The starting design is a 114-residue nanobody modelled against the MGS-like domain of the carbamoyl phosphate synthase large chain from Pasteurella multocida. CDR1 sits at the end of a target helix, CDR2 faces acidic side chains, CDR3 reaches a loop and nearby strands, and the framework rests on leucines near the target's C-terminus.

Target sequence: ERIPKTGKVFLSVNDADKPRLLPIARQLQESGYGLCATLGTAKFLREHGVAVQIINKVREGRPNIVDAIKNGEIAMVINTVSGLAETVTDGHAIRRSALQQKVFLQTTLAGAEALAGSVEYLADSEVYSLQDLHQRLL

Starting nanobody: QVQLVETGGGLVQPGGSLRLSCTASGFALKHYWVTWYRQAPGKQRELVAVITAKRSTTNYTDSVRGRFTISRDNTKNMVYLQMNSLKPEDTAVYYCNVLNWDSWGQGTQVTVSS

Here is the predicted structure of the unmutated complex.
């Protein structure tokens, strides 16, 4: 019920997850969401014809993904963790910020697939108001 | 390489019509919600119309409802804005964009004047 109607979805997934991410990403942008991703995930998506904005990791300088979450720019986070120490540290900062800002967070592809299906269903069955869309651009 | 280009603007008398085109290159526009915005001198950019990806559902700001029609032709990778019954207050630079993208093209000038 409280799934944001528009906004950007942040994507950062393990190499093994990238092929399964592709249809999820397409579903989300067809439902009206913009996409942003860390470099490795963005490169994969762009190579497969998906337009995506690259956004900095926490340690790469500002503005970064945590800034975007705090600013209300991020509707959802899909972040699968690789288990590497560096990746885990970034994942903790992202997860903490998402929880604090009450942003929808998926840490598994199964959860991400379910979320993408839910927003696609809502977009098909509802007409979003232009006022809601306009506010996201200001 | 990814680009949206607006064309079709011009000078027209009140009551006249224009058709604006939004042409995409470098990506397939059919997967995206496409929006038209306009910006009059000294005013903020405002949303005019939106068309969704799959179902091509449309919506409009109240001041243009019934006069403007957004449509898409996915085979040409284009979106259009048909503007009828134009009024002086429609004078603006018109932009197309993909919803939630951060970059803007040059836009196309529409001037409605006697």
């Amino acid at each position: 019920e409280r799934i944001p109607k528009t906004g950007k979805v942040f994507l950062s997934v393990n190499d093994a997850d990238k092929p399964r991410l592709l249809p999820i990403a397409r579903q989300l942008q067809e439902s009206g969401y913009g996409l942003c991703a860390t470099l490795g995930t963005a490169k994969f998506l762009r190579e497969h014809g998906v337009a995506v904005q690259i956004i900095n990791k926490v340690r790469e300088g500002r503005p970064n993904i945590v800034d975007a979450i705090k600013n209300g720019e991020i509707a959802m986070v899909i972040n699968t963790v690789s288990g590497l120490a560096e990746t885990v540290t970034d994942g903790h900062a992202i997860r903490r910020s998402a929880l604090q800002q009450k942003v929808f967070l998926q840490t598994t592809l199964a959860g991400a697939e379910a979320l993408a299906g839910s927003v696609e269903y809502l977009a098909d069955s509802e007409v979003y108001s232009l006022q809601d869309l306009h506010q996201r651009l200001l | 390489q990814v680009q949206l280009v607006e064309t079709g603007g011009g000078l027209v008398q009140p009551g006249g019509s224009l058709r604006l085109s939004c042409t995409a290159s470098g990506f397939a526009l059919k997967h995206y919600w496409v929006t038209w915005y306009r910006q009059a001198p000294g005013k903020q950019r405002e949303l005019v119309a939106v068309i969704t990806a799959k179902r091509s559902t449309t919506n409009y700001t109240d001041s243009v409802r019934g006069r403007f029609t957004i449509s898409r032709d996915n085979t040409k990778n284009m979106v259009y804005l048909q503007m009828n019954s134009l009024k002086p207050e429609d004078t603006a630079v018109y932009y197309c964009n993909v919803l939630n993208w951060d970059s803007w093209g040059q836009g196309t000038q529409v001037t409605v004047s006697s």

All structures and outcomes here are computed, with each verdict drawn from a predicted interface rather than an experiment. Numbering is sequential along each chain, not by an antibody scheme. Each variant is made from the best design so far, the parent, and compared with it.

The first variant is p.Asn100Ile in CDR3, where the asparagine lies against target Gly7 and hydrogen-bonds to the backbone of Gly7 and Gly32. It is predicted to bind far worse, and no reliable pose emerges. Isoleucine's side chain cannot hydrogen-bond, which probably leaves that target backbone without a partner.

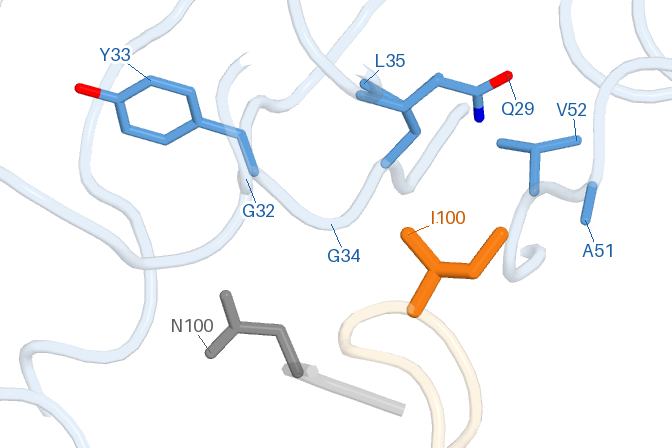
The edit p.Asn100Ile on the parent's pose, with the old side chain gray, the new one orange and target residues, including Gly32 and Gly34, blue. Each close-up shows one of several predicted models, with close polar atoms joined by dashes; some don't hold up in repeat predictions, and the text doesn't count them.

The variant p.His31Arg + p.Asn100Phe + p.Asp102Thr replaces the same asparagine, along with CDR1's His31, which touches target Arg26 and Glu30, and CDR3's Asp102, which pairs with target Lys8 and Gln53. Predicted affinity decreases sharply. The nanobody has no dependable placement, and any of the three changes to polar contacts could be responsible.

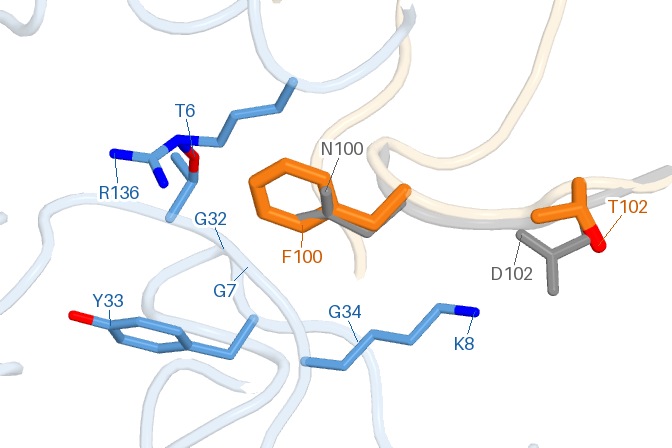
The edits p.Asn100Phe + p.Asp102Thr on the parent's pose, near target Gly7, Lys8 and Gly32.

In CDR1, p.Trp33Val replaces a tryptophan that covers target Ser31, Gly32 and Tyr128 and hydrogen-bonds to the Glu30 backbone. The edit is predicted to diminish binding greatly, leaving the pose uncertain. Valine is probably too small to span this surface.

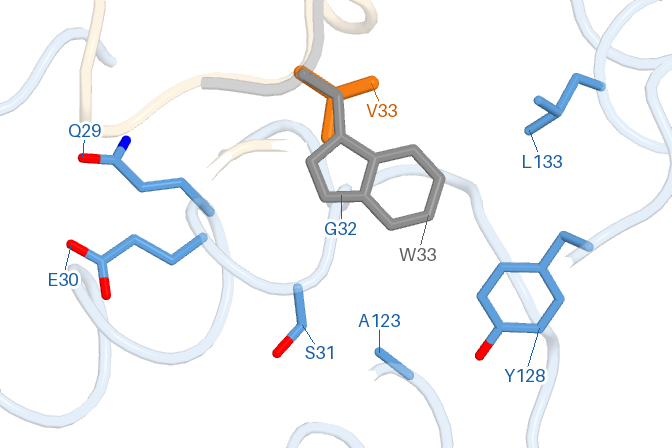
The edit p.Trp33Val on the parent's pose, near target Ser31, Gly32 and Tyr128.

With p.Trp33Tyr, a different aromatic ring faces those same target residues. This variant is predicted to bind far worse and finds no convincing pose. Aromatic character alone seems insufficient, so the indole's size and hydrogen-bond geometry may both matter.

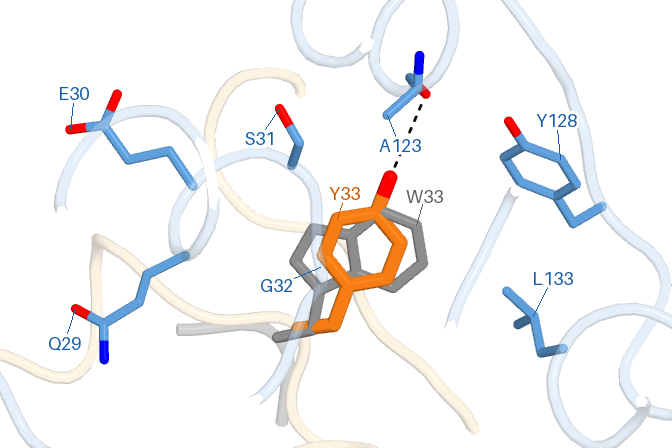
The edit p.Trp33Tyr beside target Glu30, Ser31 and Tyr128.

In CDR2, p.Asn59Trp changes a residue that touches target Leu130 and hydrogen-bonds to the Tyr128 backbone. Predicted affinity increases, and this variant becomes the parent. Tryptophan gives up the bond but lies against both target residues, suggesting that this patch favors nonpolar contact.

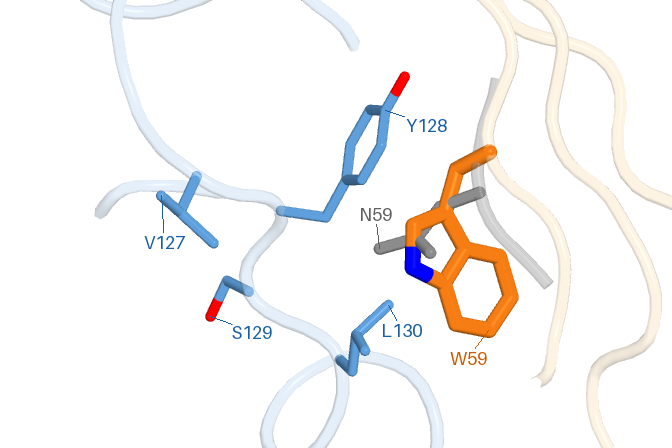
The edit p.Asn59Trp beside target Tyr128 and Leu130.

The edit p.His31Tyr replaces a histidine that leans on target Arg26 and holds Glu30 through side-chain and backbone hydrogen bonds. It is predicted to diminish binding greatly, with no trustworthy pose. The longer ring may be unable to reproduce histidine's bond to the glutamate.

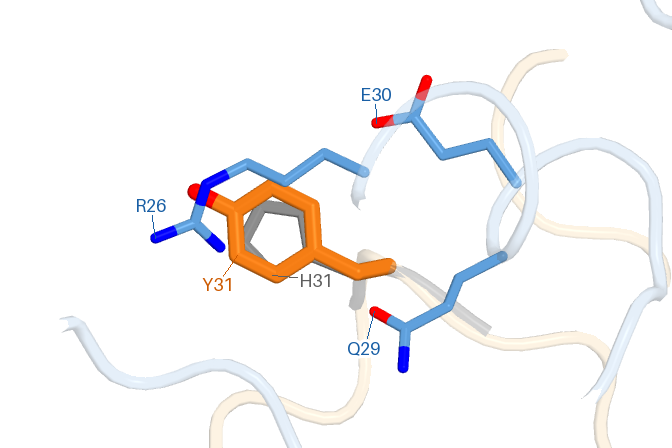
The edit p.His31Tyr beside target Arg26, Gln29 and Glu30.

In p.Asn100His, the outgoing asparagine hydrogen-bonds to target Thr6 as well as the Gly7 and Gly32 backbone. The variant is predicted to bind better and is carried forward. Histidine keeps those bonds and adds packing against target Thr6, Tyr33 and Gly34, so it probably fills the site more fully while still satisfying its polar groups.

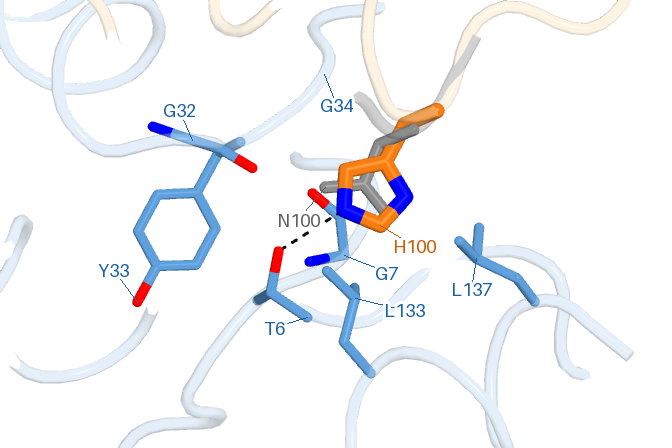
The edit p.Asn100His among target Thr6, Gly7, Tyr33 and Gly34.

The variant p.Val50Ala + p.Thr52Gly + p.Asp102Tyr alters a valine on target Leu130, a threonine on target Asp124 and Val127, and the aspartate paired with target Lys8. Predicted affinity decreases steeply, and the complex cannot be placed reliably. Reduced CDR2 packing and a lost salt bridge are both plausible causes.

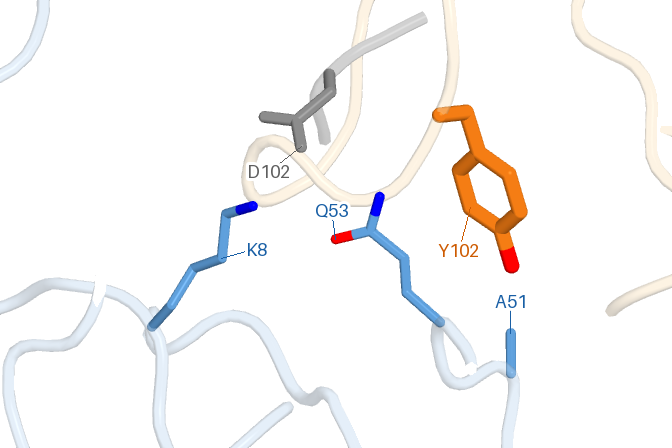
The edit p.Asp102Tyr on the parent's pose, near target Lys8, Ala51 and Gln53.

In CDR2, p.Thr57Lys replaces a threonine that hydrogen-bonds to target Asp124 and nestles against it, Val127 and Tyr128. The variant is predicted to bind worse. Lysine bonds only to the Asp124 backbone, and binder Arg55 loses its salt bridge to that residue. A compact fit apparently matters more here than added positive charge.

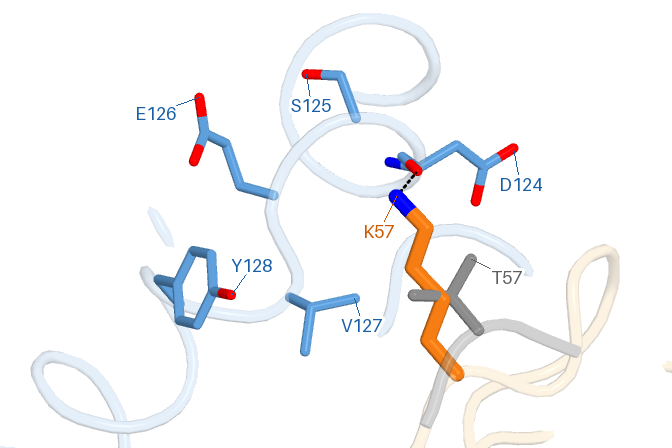
The edit p.Thr57Lys beside target Asp124, Val127 and Tyr128.

The edit p.Arg55Lys exchanges the arginine that touches and salt-bridges target Asp124. Predicted affinity is essentially unchanged, so the parent stays. Lysine keeps the contact without the bridge, which suggests that this particular charge pair contributes little.

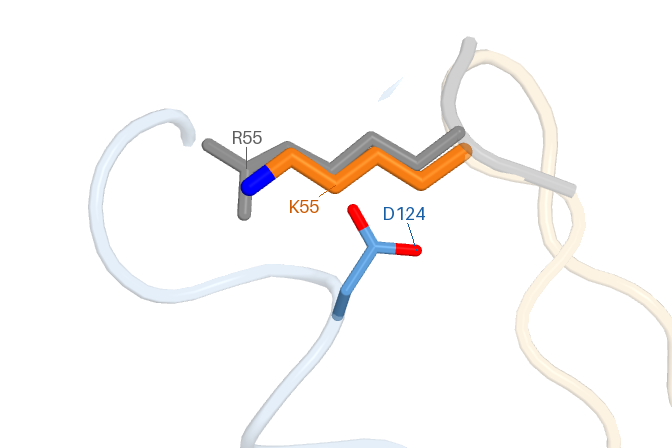
The edit p.Arg55Lys beside target Asp124.

The variant p.Tyr32Leu + p.Trp33Thr + p.Asp102Val changes CDR1's Tyr32, which packs and hydrogen-bonds with target Gln29 and Ala51, the tryptophan over target Ser31 and Gly32, and the partner of target Lys8. It is predicted to bind far worse, without a credible pose. The earlier variants suggest that losing Trp33 could suffice, though no edit is isolated here.

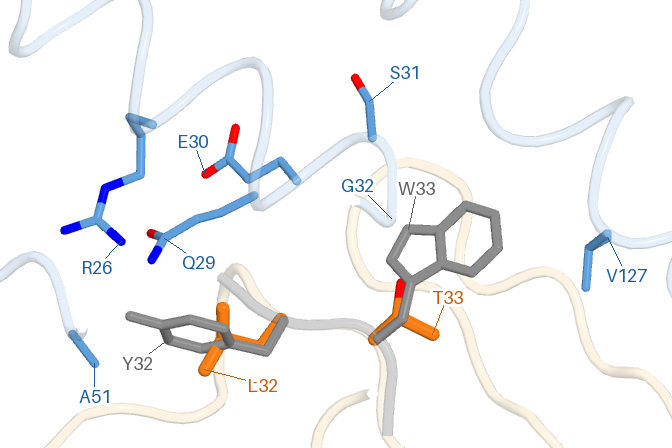
The edits p.Tyr32Leu + p.Trp33Thr on the parent's pose, near target Gln29, Glu30 and Ala51.

In p.Thr52Arg + p.Arg55Gly + p.His100Tyr, two partners of target Asp124 change along with the histidine beside target Thr6 and Gly7. Together they are predicted to diminish binding. Binder Arg52 takes over the Asp124 salt bridge, Gly55 makes no lasting contact, and Lys54 loses its bridge to target Glu120. Tyrosine still bonds to target Thr6 and Gly7 and gains other contacts, but leaves Gly32 and Tyr33. The cost could lie in either binder loop.

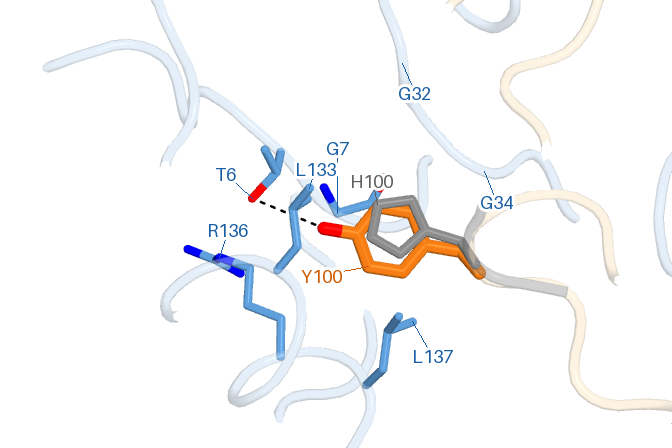
The edit p.His100Tyr among target Thr6, Gly7, Gly34 and Leu137.

The CDR2 variant p.Ala53Ser + p.Lys54Arg + p.Trp59Ile changes an alanine on target Glu30, a lysine that touches Glu30 and bridges to Glu120, and the tryptophan on target Val127 and Leu130. It is predicted to boost binding and becomes the parent. Arg54 forms salt bridges with target Glu30, Glu120 and Asp124, plus hydrogen bonds to Ser31 and the target backbone. Ser53 stays on target Glu30, and Ile59 on Leu130. Arginine's broad guanidinium group suits this acidic cluster and may explain the gain, but its share cannot be separated from the other edits.

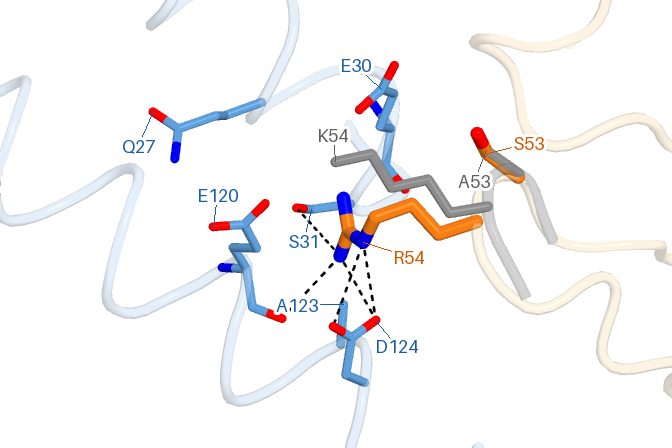
The edits p.Ala53Ser + p.Lys54Arg among target Glu30, Ser31, Glu120 and Asp124.

The edit p.Tyr32Ser replaces the tyrosine that rests on and hydrogen-bonds to target Gln29 and Ala51. Predicted affinity decreases sharply. Serine hardly reaches either residue, and binder Arg54 loses some contact with target Glu120. New contacts elsewhere, including target Arg46 and Gly49, do not compensate. The ring probably both supplies packing and carries the hydroxyl within reach.

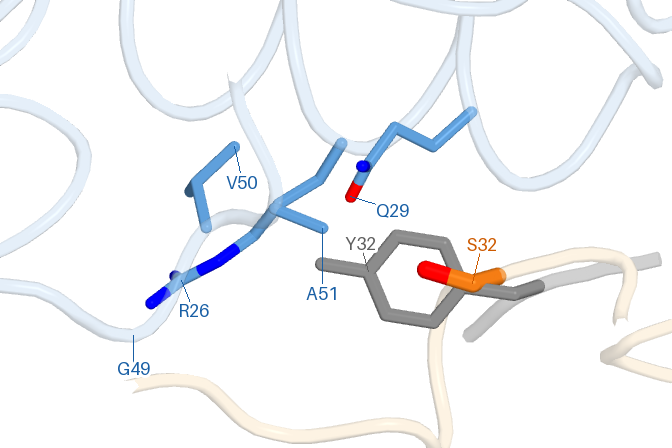
The edit p.Tyr32Ser beside target Gln29 and Ala51.

The variant p.His31Tyr + p.Ser53Ala + p.His100Tyr alters two residues touching target Glu30 and the histidine against target Thr6, Gly7, Tyr33, Gly34 and Arg136. It is predicted to bind worse. Tyr31 fits against target Arg26 and Glu30 in this background but lacks histidine's hydrogen bonds, while Ala53 still touches Glu30. Tyr100 gains target Lys8 and loses Tyr33 and Arg136. The earlier p.His31Tyr result makes that edit a likely contributor, though not necessarily the only one.

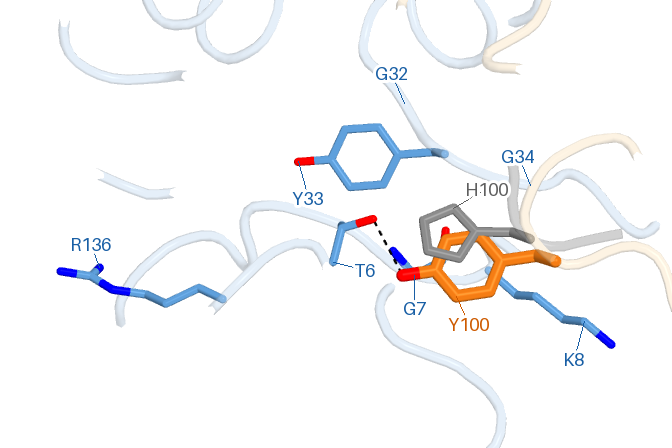
The edit p.His100Tyr among target Thr6, Gly7, Lys8 and Gly34.

In p.Tyr32Val + p.Trp33Tyr + p.Trp101Tyr, the CDR1 aromatic pair along target Gln29 to Gly32 changes together with a CDR3 tryptophan on target Ala51. The combination is predicted to diminish binding greatly and yields no reliable pose. This fits the single edits at binder positions 32 and 33, and leaves the role of Trp101 unresolved.

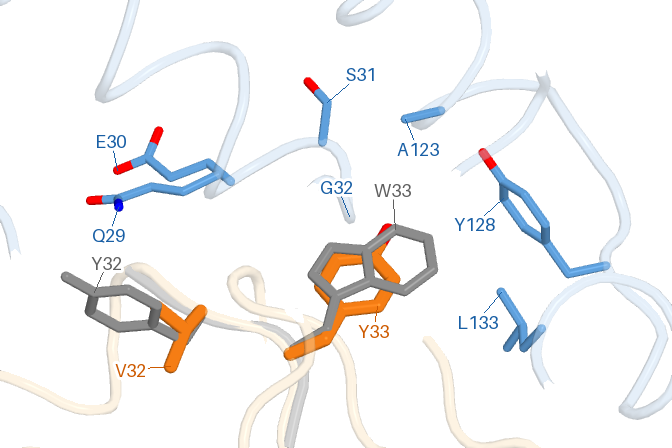
The edits p.Tyr32Val + p.Trp33Tyr on the parent's pose, near target Gln29, Gly32 and Tyr128.

The best design overall carries p.Ala53Ser + p.Lys54Arg + p.Asn59Ile + p.Asn100His relative to the start. It is predicted to bind far better than the starting nanobody, with a confidently modelled interface.

Final nanobody: QVQLVETGGGLVQPGGSLRLSCTASGFALKHYWVTWYRQAPGKQRELVAVITSRRSTTIYTDSVRGRFTISRDNTKNMVYLQMNSLKPEDTAVYYCNVLHWDSWGQGTQVTVSS

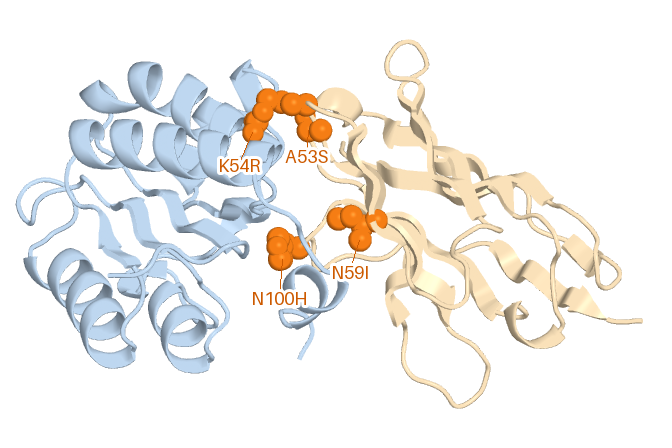
The final complex, with the target pale blue, the binder pale orange and side chains that differ from the start as orange spheres.

Against this target, the predictions favor keeping binder His31, Tyr32 and Trp33, rings that combine packing with hydrogen bonds around target Gln29 to Gly32. At binder position 100 they favor histidine, a compact polar ring that can bond to target Thr6 and Gly7. In CDR2 they favor a nonpolar residue at 59 over target Leu130 and, on the evidence of a combined variant, arginine at 54 among target Glu30, Glu120 and Asp124. Binder position 57 prefers threonine to lysine, while 55 accepts arginine or lysine.

Binder Asp102 opposite target Lys8 looks worth retaining, as do the nonpolar contacts with target Leu130, Leu133 and Leu137 from binder Tyr37, Leu47, Val50 and Leu99, although none of these is tested alone. The predictions argue against shrinking Tyr32 or Trp33, putting tyrosine at 31, placing a purely hydrophobic side chain at 100, or adding positive charge simply because an acidic residue is nearby.